# Fitting a helical minibinder to an alcohol dehydrogenase-like domain

A surface that mixes hydrocarbon side chains with amides and charged groups poses a double problem: a binder must exclude water from the former without stranding the latter. Such a surface, largely helical, was the site addressed here on a bacterial Fe-containing alcohol dehydrogenase-like C-terminal domain-containing protein. None of the binders was made or assayed, and all structures and binding effects are computed predictions.

Target sequence: MHSMAHQLGSEYDLPHGATNAILLPYVMEFNMEACPEKFANIAKAMGVDTSAAKSIEEAAKMAVDAVRKLSKQVGIPSLKETAFNPADVEKLAEQAMRDVCTGGNPREVTKEDIMNLYMKAYEG

Starting binder, 68 residues: SLSLLAFLANLSPGARSIVKALVELVKENNENYEEVEEEMEEAPEEAKTAEEAIIKIIAISVYYLINS

Computed backbone of the complex, before any changes:
């Protein structure tokens, strides 16, 4: 997430807060299957009642859904509403792969994954 | 710190509760919380709105919770 937001700031001079907010639910959805217990704890911290969940994966998805709902309520834009140009997506993904700060992401990440994440955030 | 505390004091009770709960969860799961705290202190200063700052703090919290 940080490397993806960094590339948007470098290429388009976009504010870091705005780019992190735009990307957050998509990055969470990508990672939730790798650490569903951690995501369930995030949902609980956000005030979501996870006791109705039939699986840990369902509880993890509640965290993603909570962030999407909040993002919509506060008016977080899609990348389409920014200076982001989808023609640059492969370049941005290549740069983000080189700028992965920790390799600590719960899932392995490919260039194609990053391209898909950018395009999902673009389509909103 | 004073900047984060001032930001929290100006939130609605519901938003303050969510942010405080996530910050406490990060503290419980990260032995080097002081480094995380600096990043969280910058979120209200960079944001145009309180809502943007809330989402940014949530993003920081999620990052450190899933990578710890």
């Amino acid at each position: 997430m940080h490397s993806m937001a960094h590339q948007l700031g470098s290429e388009y001079d976009l504010p870091h807060g705005a780019t992190n907010a735009i990307l957050l639910p998509y990055v969470m959805e990508f990672n939730m299957e790798a650490c569903p217990e951690k995501f369930a704890n995030i949902a609980k911290a956000m005030g979501v009642d996870t006791s109705a969940a039939k699986s840990i994966e369902e509880a993890a998805k509640m965290a993603v859904d909570a962030v999407r709902k909040l993002s919509k309520q506060v008016g977080i834009p899609s990348l389409k509403e920014t200076a982001f140009n989808p023609a640059d997506v492969e370049k941005l993904a290549e740069q983000a792969m080189r700028d992965v700060c920790t390799g600590g992401n719960p899932r392995e990440v490919t260039k194609e994954d990053i391209m898909n994440l950018y395009m999902k955030a673009y389509e909103g | 710190s004073l900047s984060l505390l001032a930001f929290l004091a100006n939130l609605s009770p519901g938003a303050r509760s969510i942010v405080k709960a996530l910050v406490e969860l990060v503290k419980e799961n990260n032995e080097n919380y002081e480094e995380v705290e600096e990043e969280m202190e910058e979120a209200p200063e960079e944001a145009k709105t309180a809502e943007e700052a809330i989402i940014k703090i949530i993003a920081i919290s999620v990052y450190y919770l899933i990578n710890s």

The binder initially met the target mainly through its helices 2 and 4. Every mutation was made in the binder, and each mutant was built from, and compared with, the best design so far.

## Helix 4 and its neighbours

The first mutant combined I54L and K56D in helix 4, where I54 grazed target L70 and K56 lay against target G17. The pair was expected to improve binding greatly and was kept. L54 had no stable contact, whereas D56 stayed on target G17 and hydrogen-bonded to target N20. Binder E52 and I58 also reached target A18 and L24, respectively, so the benefit may have come from a closer seating of the whole helix.

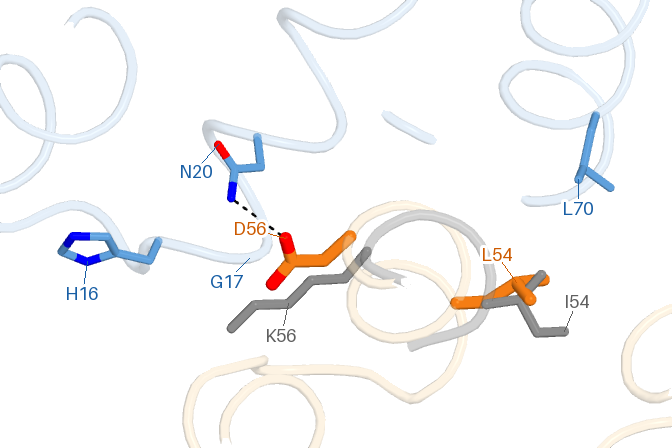
K56D and I54L near target H16, G17, N20 and L70, with old side chains in gray, new ones in orange and target residues in blue. Each close-up shows one of several predicted models, with close polar atoms joined by dashes; some don't hold up in repeat predictions, and the text doesn't count them.

L25P replaced a helix 2 leucine touching target N41, and I55Q an isoleucine nestled among target A21, L70, V74 and I76. The predicted verdict was a large loss, and both were discarded. The mutant could not be placed reliably on the target. Proline disrupts helical hydrogen bonding and glutamine is costly to bury among hydrocarbons, so either could have been responsible.

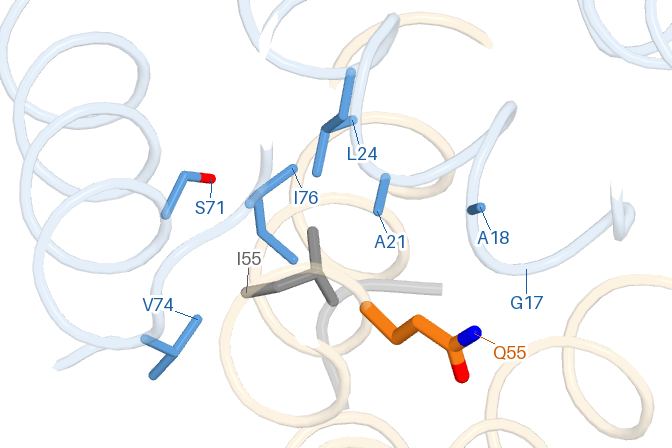
I55Q, overlaid on the earlier design's pose, among target G17, A18, A21, L24, S71, V74 and I76.

G14R changed a helix 2 glycine with no regular target partner, while Y63H changed a helix 4 ring resting on target H2. The mutant's modelled grip was tighter, and it became the best design so far. H63 still rested on target H2 and R14 made no persistent contact. The contacts did not explain the result, although replacing glycine often steadies a helix.

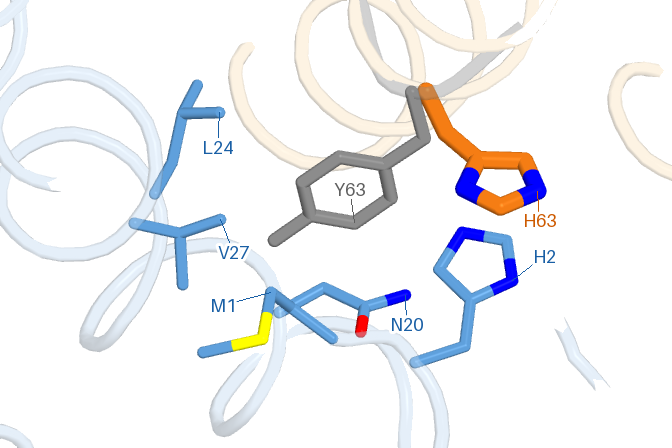
Y63H beside target M1, H2, N20, L24 and V27.

A15E altered another helix 2 residue without a lasting contact, and K48E reversed the charge of a loop residue on target P15. These substitutions enhanced predicted affinity and were retained. E15 brushed target V74, and E48 remained on target P15. With packing so little changed, the added negative charge was a possible cause.

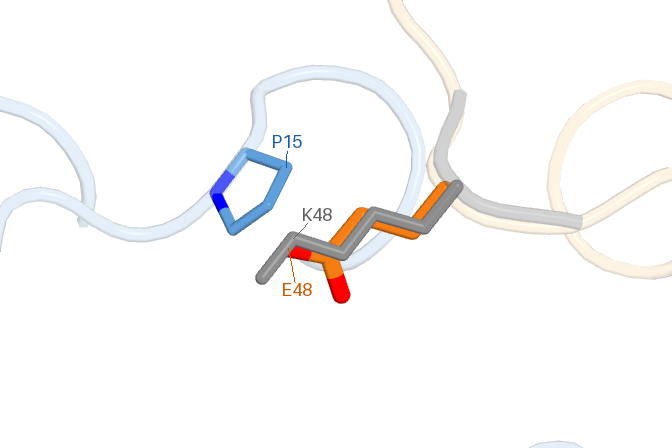
K48E next to target P15.

## The surface around target N20 and L24

D56S removed the aspartate contacting target G17 and N20, and A59L enlarged an alanine on target L24. Swapping these in gave a weaker predicted binder, which was set aside. S56 only skimmed target G17, while L59 reached target M1, N20 and L24. Binder V62, H63 and I66 each lost a contact, suggesting that the branched leucine displaced the far end of helix 4.

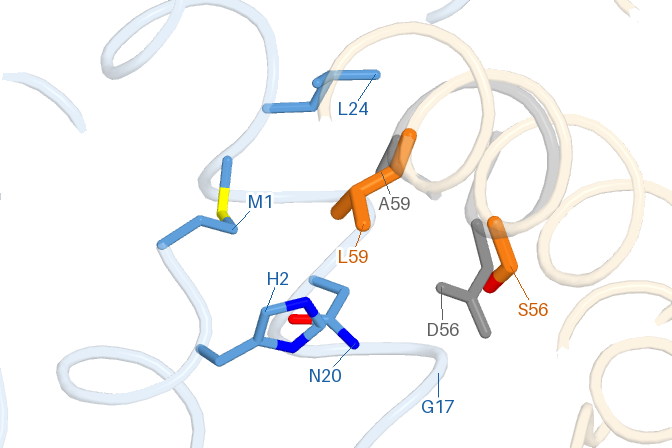
A59L and D56S with target M1, H2, G17, N20 and L24.

E52R and A59I replaced helix 4 residues lying on target A18 and L24, respectively. They were expected to weaken binding severely and were dropped. R52 hydrogen-bonded to the backbone of target G17, and I59 touched target N20, A21 and L24, but contacts with target P15 and I76 disappeared. A branched side chain at 59 may again have shifted the helix, though the arginine could have contributed.

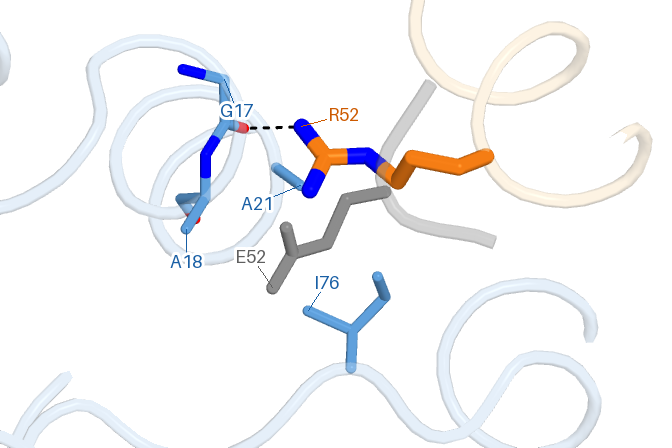
E52R near target G17, A18, A21 and I76.

A59Y and V62Y put rings in place of the alanine on target L24 and a valine on target L24, M28 and I42. The computed verdict was neutral, so neither was adopted. Y59 lay on target N20 and L24; Y62 covered target L24, V27, M28 and F39 and hydrogen-bonded to target N31. Binder I66 and N67 lost contacts with target N31 and N105, perhaps offsetting these additions. Bulk alone evidently did not disqualify a residue at 59.

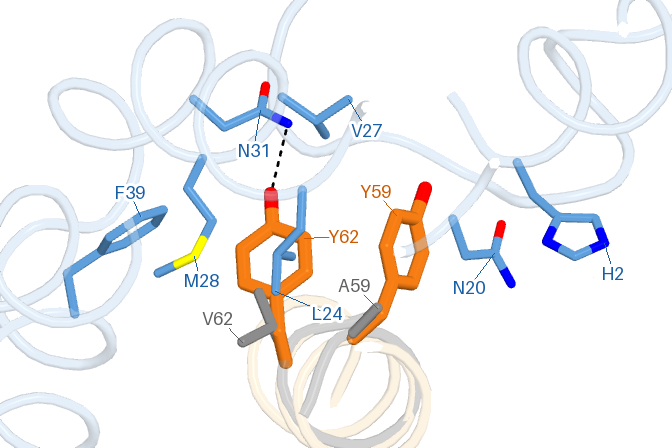
V62Y and A59Y against target H2, N20, L24, V27, M28, N31 and F39.

The next mutant carried A21G, N30V, E52V and I55L. Binder A21 had touched target A45, N30 had no steady partner, E52 lay on target A18, and I55 sat among target A21, L70, V74 and I76. The predicted grip tightened, and all four were carried forward. V52 covered target G17 and A18, L55 kept all its partners except target V74, and V30 made no stable contact. G21 scarcely reached target A45, which binder L25 now touched along with target I42. Nonpolar cover at 52 and repacking of helix 2 were both plausible causes.

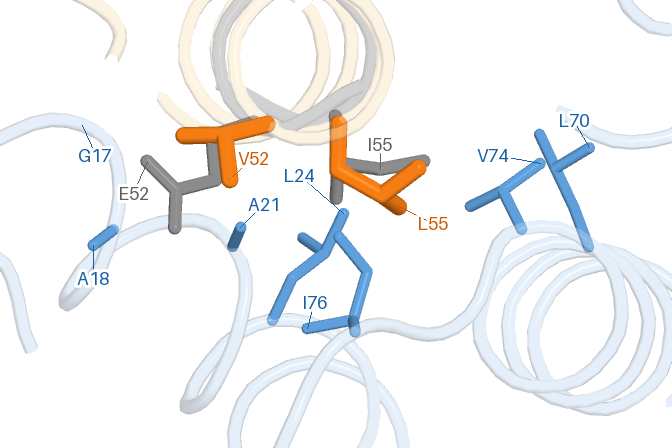
I55L and E52V with target G17, A18, A21, L24, L70, V74 and I76.

D56H replaced the aspartate on target G17 and N20, and L65F a helix 4 leucine on target I42. The substitutions were roughly neutral for predicted affinity and were not kept. H56 touched both partners without the hydrogen bond, while F65 spread across target K38, N41 and I42. That bond thus seemed dispensable, unless the phenylalanine compensated.

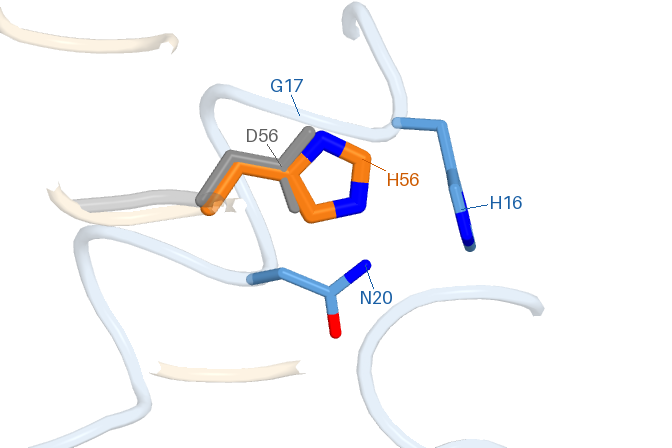
D56H beside target H16, G17 and N20.

I58V shortened a side chain on target L24, and N67Q lengthened a loop residue hydrogen-bonded to the backbone of target N105. With these swapped in, modelled binding resembled that of the best design so far, which stood. V58 still reached target L24. The backbone of Q67 bonded to target K38 and that of binder S68 to target G104, suggesting that the tail could exchange partners cheaply.

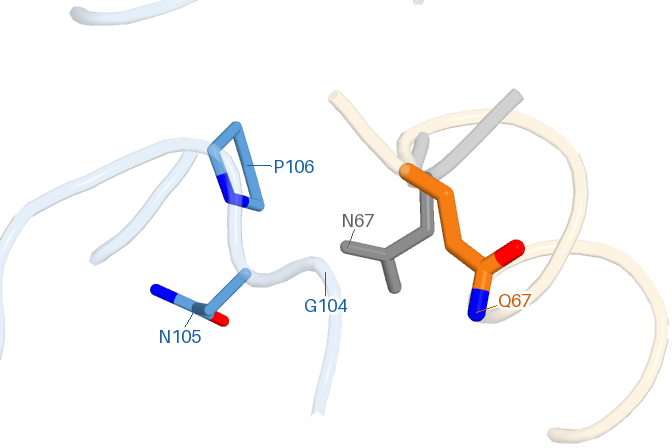
N67Q near target G104, N105 and P106.

## The flanks at target I42 and L70

R14L, E15D, L25W and E48M came together. By now R14 hydrogen-bonded to the backbone of target M46, L25 covered target N41, I42 and A45, and E15 and E48 grazed target V74 and P15. The set was expected to weaken binding sharply and was rejected. L14 and M48 had no lasting contacts, D15 brushed target L70, and W25 lay on target K38, N41 and I42. Binder L65 lost target I42, so crowding by tryptophan may have compounded the loss of the arginine's bond.

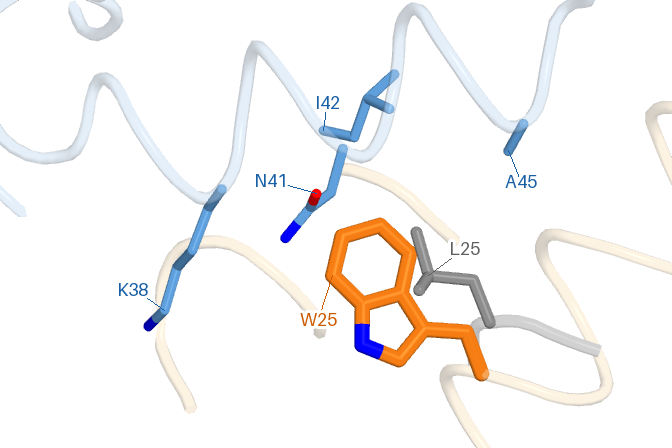
L25W against target K38, N41, I42 and A45.

E48R reversed the charge beside target P15, and L54Y enlarged a leucine that now rested on target L70. The verdict was a predicted loss, and neither was retained. R48 found no steady partner, and Y54 held target L70 while binder L55 lost it. The ring may have displaced its neighbour, or positive charge may have suited position 48 poorly.

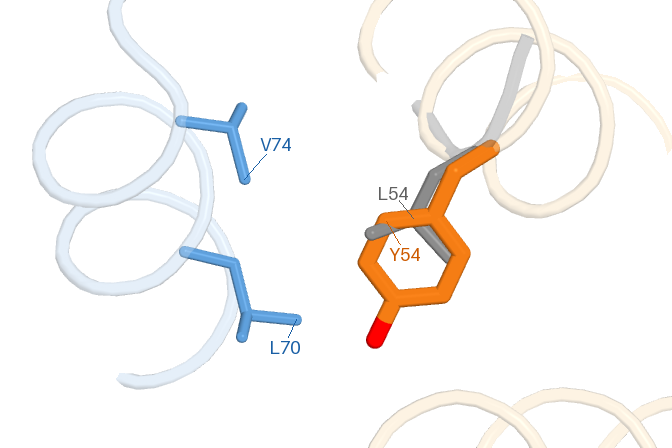
L54Y beside target L70 and V74.

L65Y replaced the leucine on target I42, and S68R the terminal serine whose backbone bonded to target K38. The modelled grip was no tighter or looser, and the mutant was passed over. Y65 touched target K38, N41 and I42 and hydrogen-bonded to target N41. R68, however, brought a like charge close to target K38, possibly cancelling any benefit.

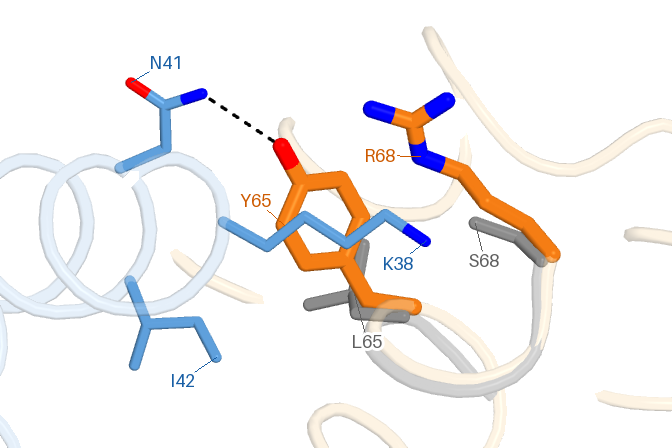
L65Y and S68R with target K38, N41 and I42.

E48L, I58P, V62L and L65K altered the glutamate near target P15 and three helix 4 residues that together covered target L24, M28 and I42. The substitutions greatly reduced predicted affinity and were abandoned. No trustworthy bound arrangement emerged. A proline within the main contact helix was the likeliest cause, though lysine also suits a nonpolar contact poorly.

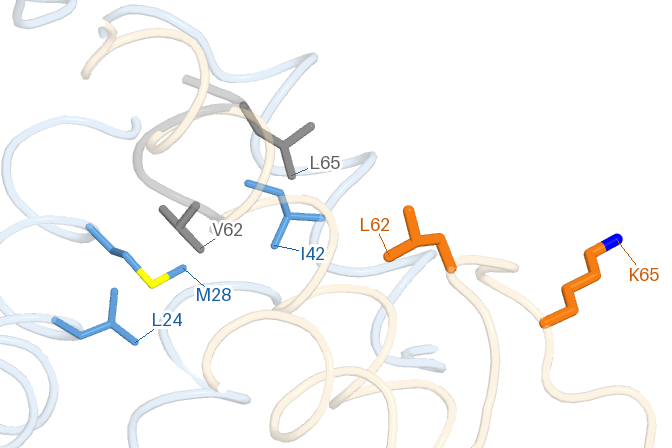
V62L and L65K, superimposed on the earlier design's pose, near target L24, M28 and I42.

I18M, L54E, A59L and V62I changed residues lying, respectively, on target M46, on L70, on N20 and L24, and on L24, M28 and I42. The swap gave a much weaker predicted binder, which was discarded. M18 kept its partner, E54 set a carboxylate against target L70, L59 again reached target M1, and I62 lost target L24. Both the misplaced charge and a displaced helix were credible explanations.

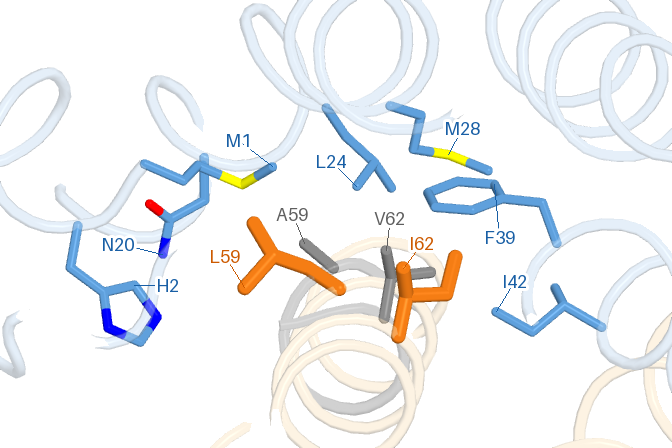
A59L and V62I among target M1, H2, N20, L24, M28, F39 and I42.

## The ends of helix 4 and the face of helix 2

V52I enlarged the valine on target G17 and A18, while I66V trimmed an isoleucine among target N31, C35, F39 and P106. The pair was expected to leave binding about as it was and was not adopted. I52 kept both partners, and V66 lost target N31 but gained a backbone bond to target K38. Both sites apparently tolerated a one-carbon difference.

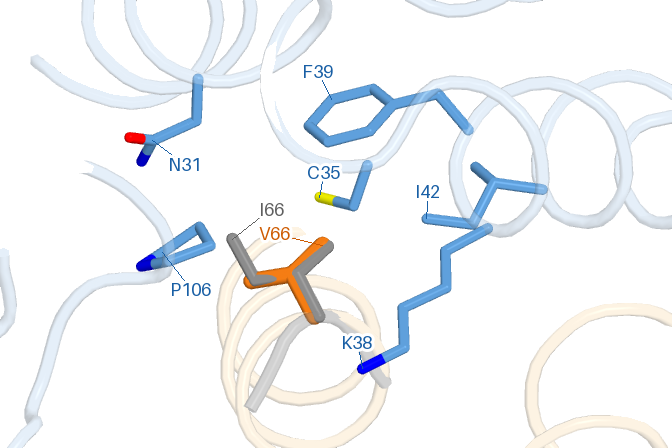
I66V with target N31, C35, K38, F39, I42 and P106.

V52E restored glutamate over target G17 and A18, and D56L replaced the aspartate bonded to target N20. The computed verdict was neutral, leaving the best design so far unchanged. E52 touched only target A18, whereas L56 lay on target H16, G17 and N20. Moving the acid and the hydrocarbon between neighbouring turns may have been an even trade.

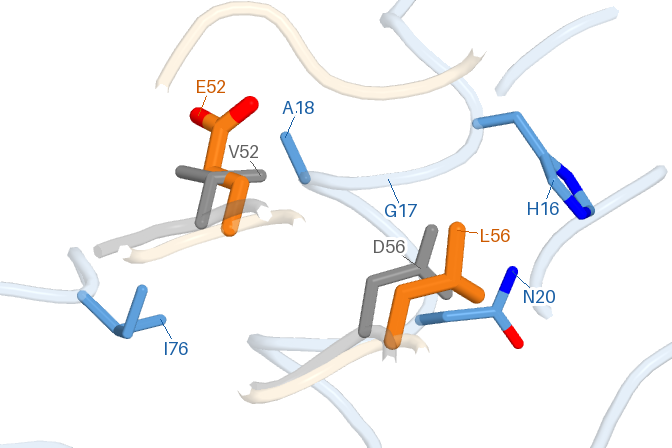
V52E and D56L near target H16, G17, A18, N20 and I76.

V23I and E42R changed residues of helices 2 and 3 with no stable target contact; they accompanied E51P, on target V74, and S68Q, whose backbone bonded to target K38. The predicted grip was tighter, and all four were kept. The contacts were unchanged and offered no explanation. Proline is often well tolerated near the start of a helix, where it may have helped to preorganize helix 4.

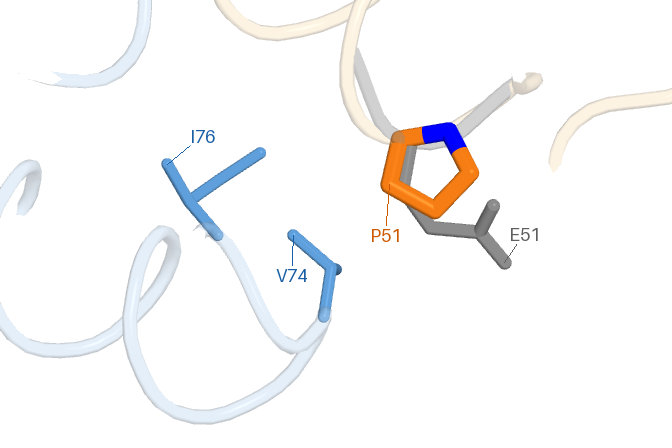
E51P beside target V74 and I76.

I18D charged a helix 2 position on target M46, and L25A truncated the leucine spanning target N41, I42 and A45. The substitutions reduced predicted affinity and were rejected. D18 remained against the methionine, A25 merely grazed target A45, and binder V62 lost target L24. Both mutations removed hydrocarbon from the interface, the probable reason for the decline.

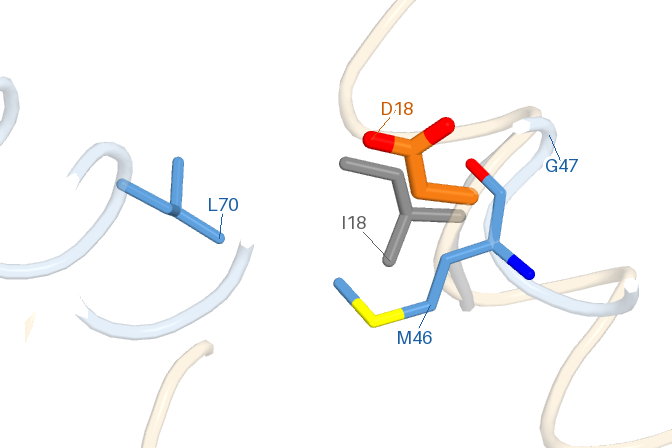
I18D near target M46, G47 and L70.

## The interface as a whole

The best design overall was the mutant that introduced V23I, E42R, E51P and S68Q. It had a confidently modelled interface and was predicted to bind far better than the starting design.

Final binder: SLSLLAFLANLSPRERSIVKGLIELVKENVENYEEVEEEMERAPEEAETAPVALLDIIAISVHYLINQ

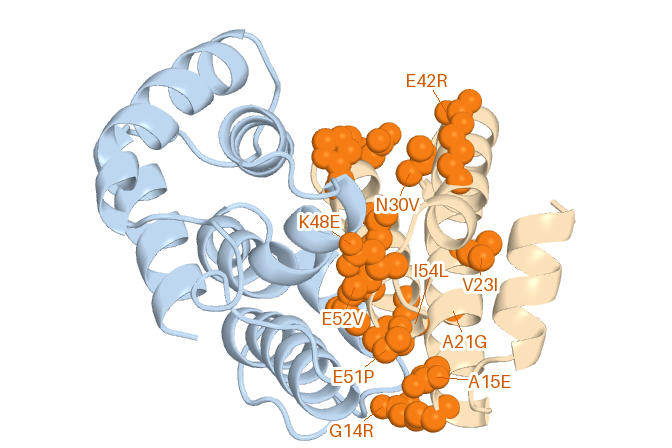
The whole final complex, with the target in pale blue, the binder in pale orange and side chains that differ from the start as orange spheres.

The predictions favored a nonpolar stripe along binder helix 4: leucine at 54 and 55 against target L70 and its surroundings, isoleucine or valine at 58 and 66, alanine at 59, valine at 62, and leucine or an aromatic ring at 65. Binder I18, L22 and L25 supplied a second hydrophobic strip over target I42, A45 and M46. Around these, the favored design placed binder R14 by the backbone of target M46, H63 on target H2, D56 on target N20, E48 in the loop and P51 on target V74. Positions 52 and 56 accepted several side chains, and added contacts alone did not ensure better predicted binding.

The predictions disfavored mutants with proline at 25 or 58, polar or charged groups at 18, 54 or 55, leucine or isoleucine at 59, tryptophan or alanine at 25, or a replacement for E48. Because every mutation was evaluated alongside others, these preferences remained inferences about the individual positions.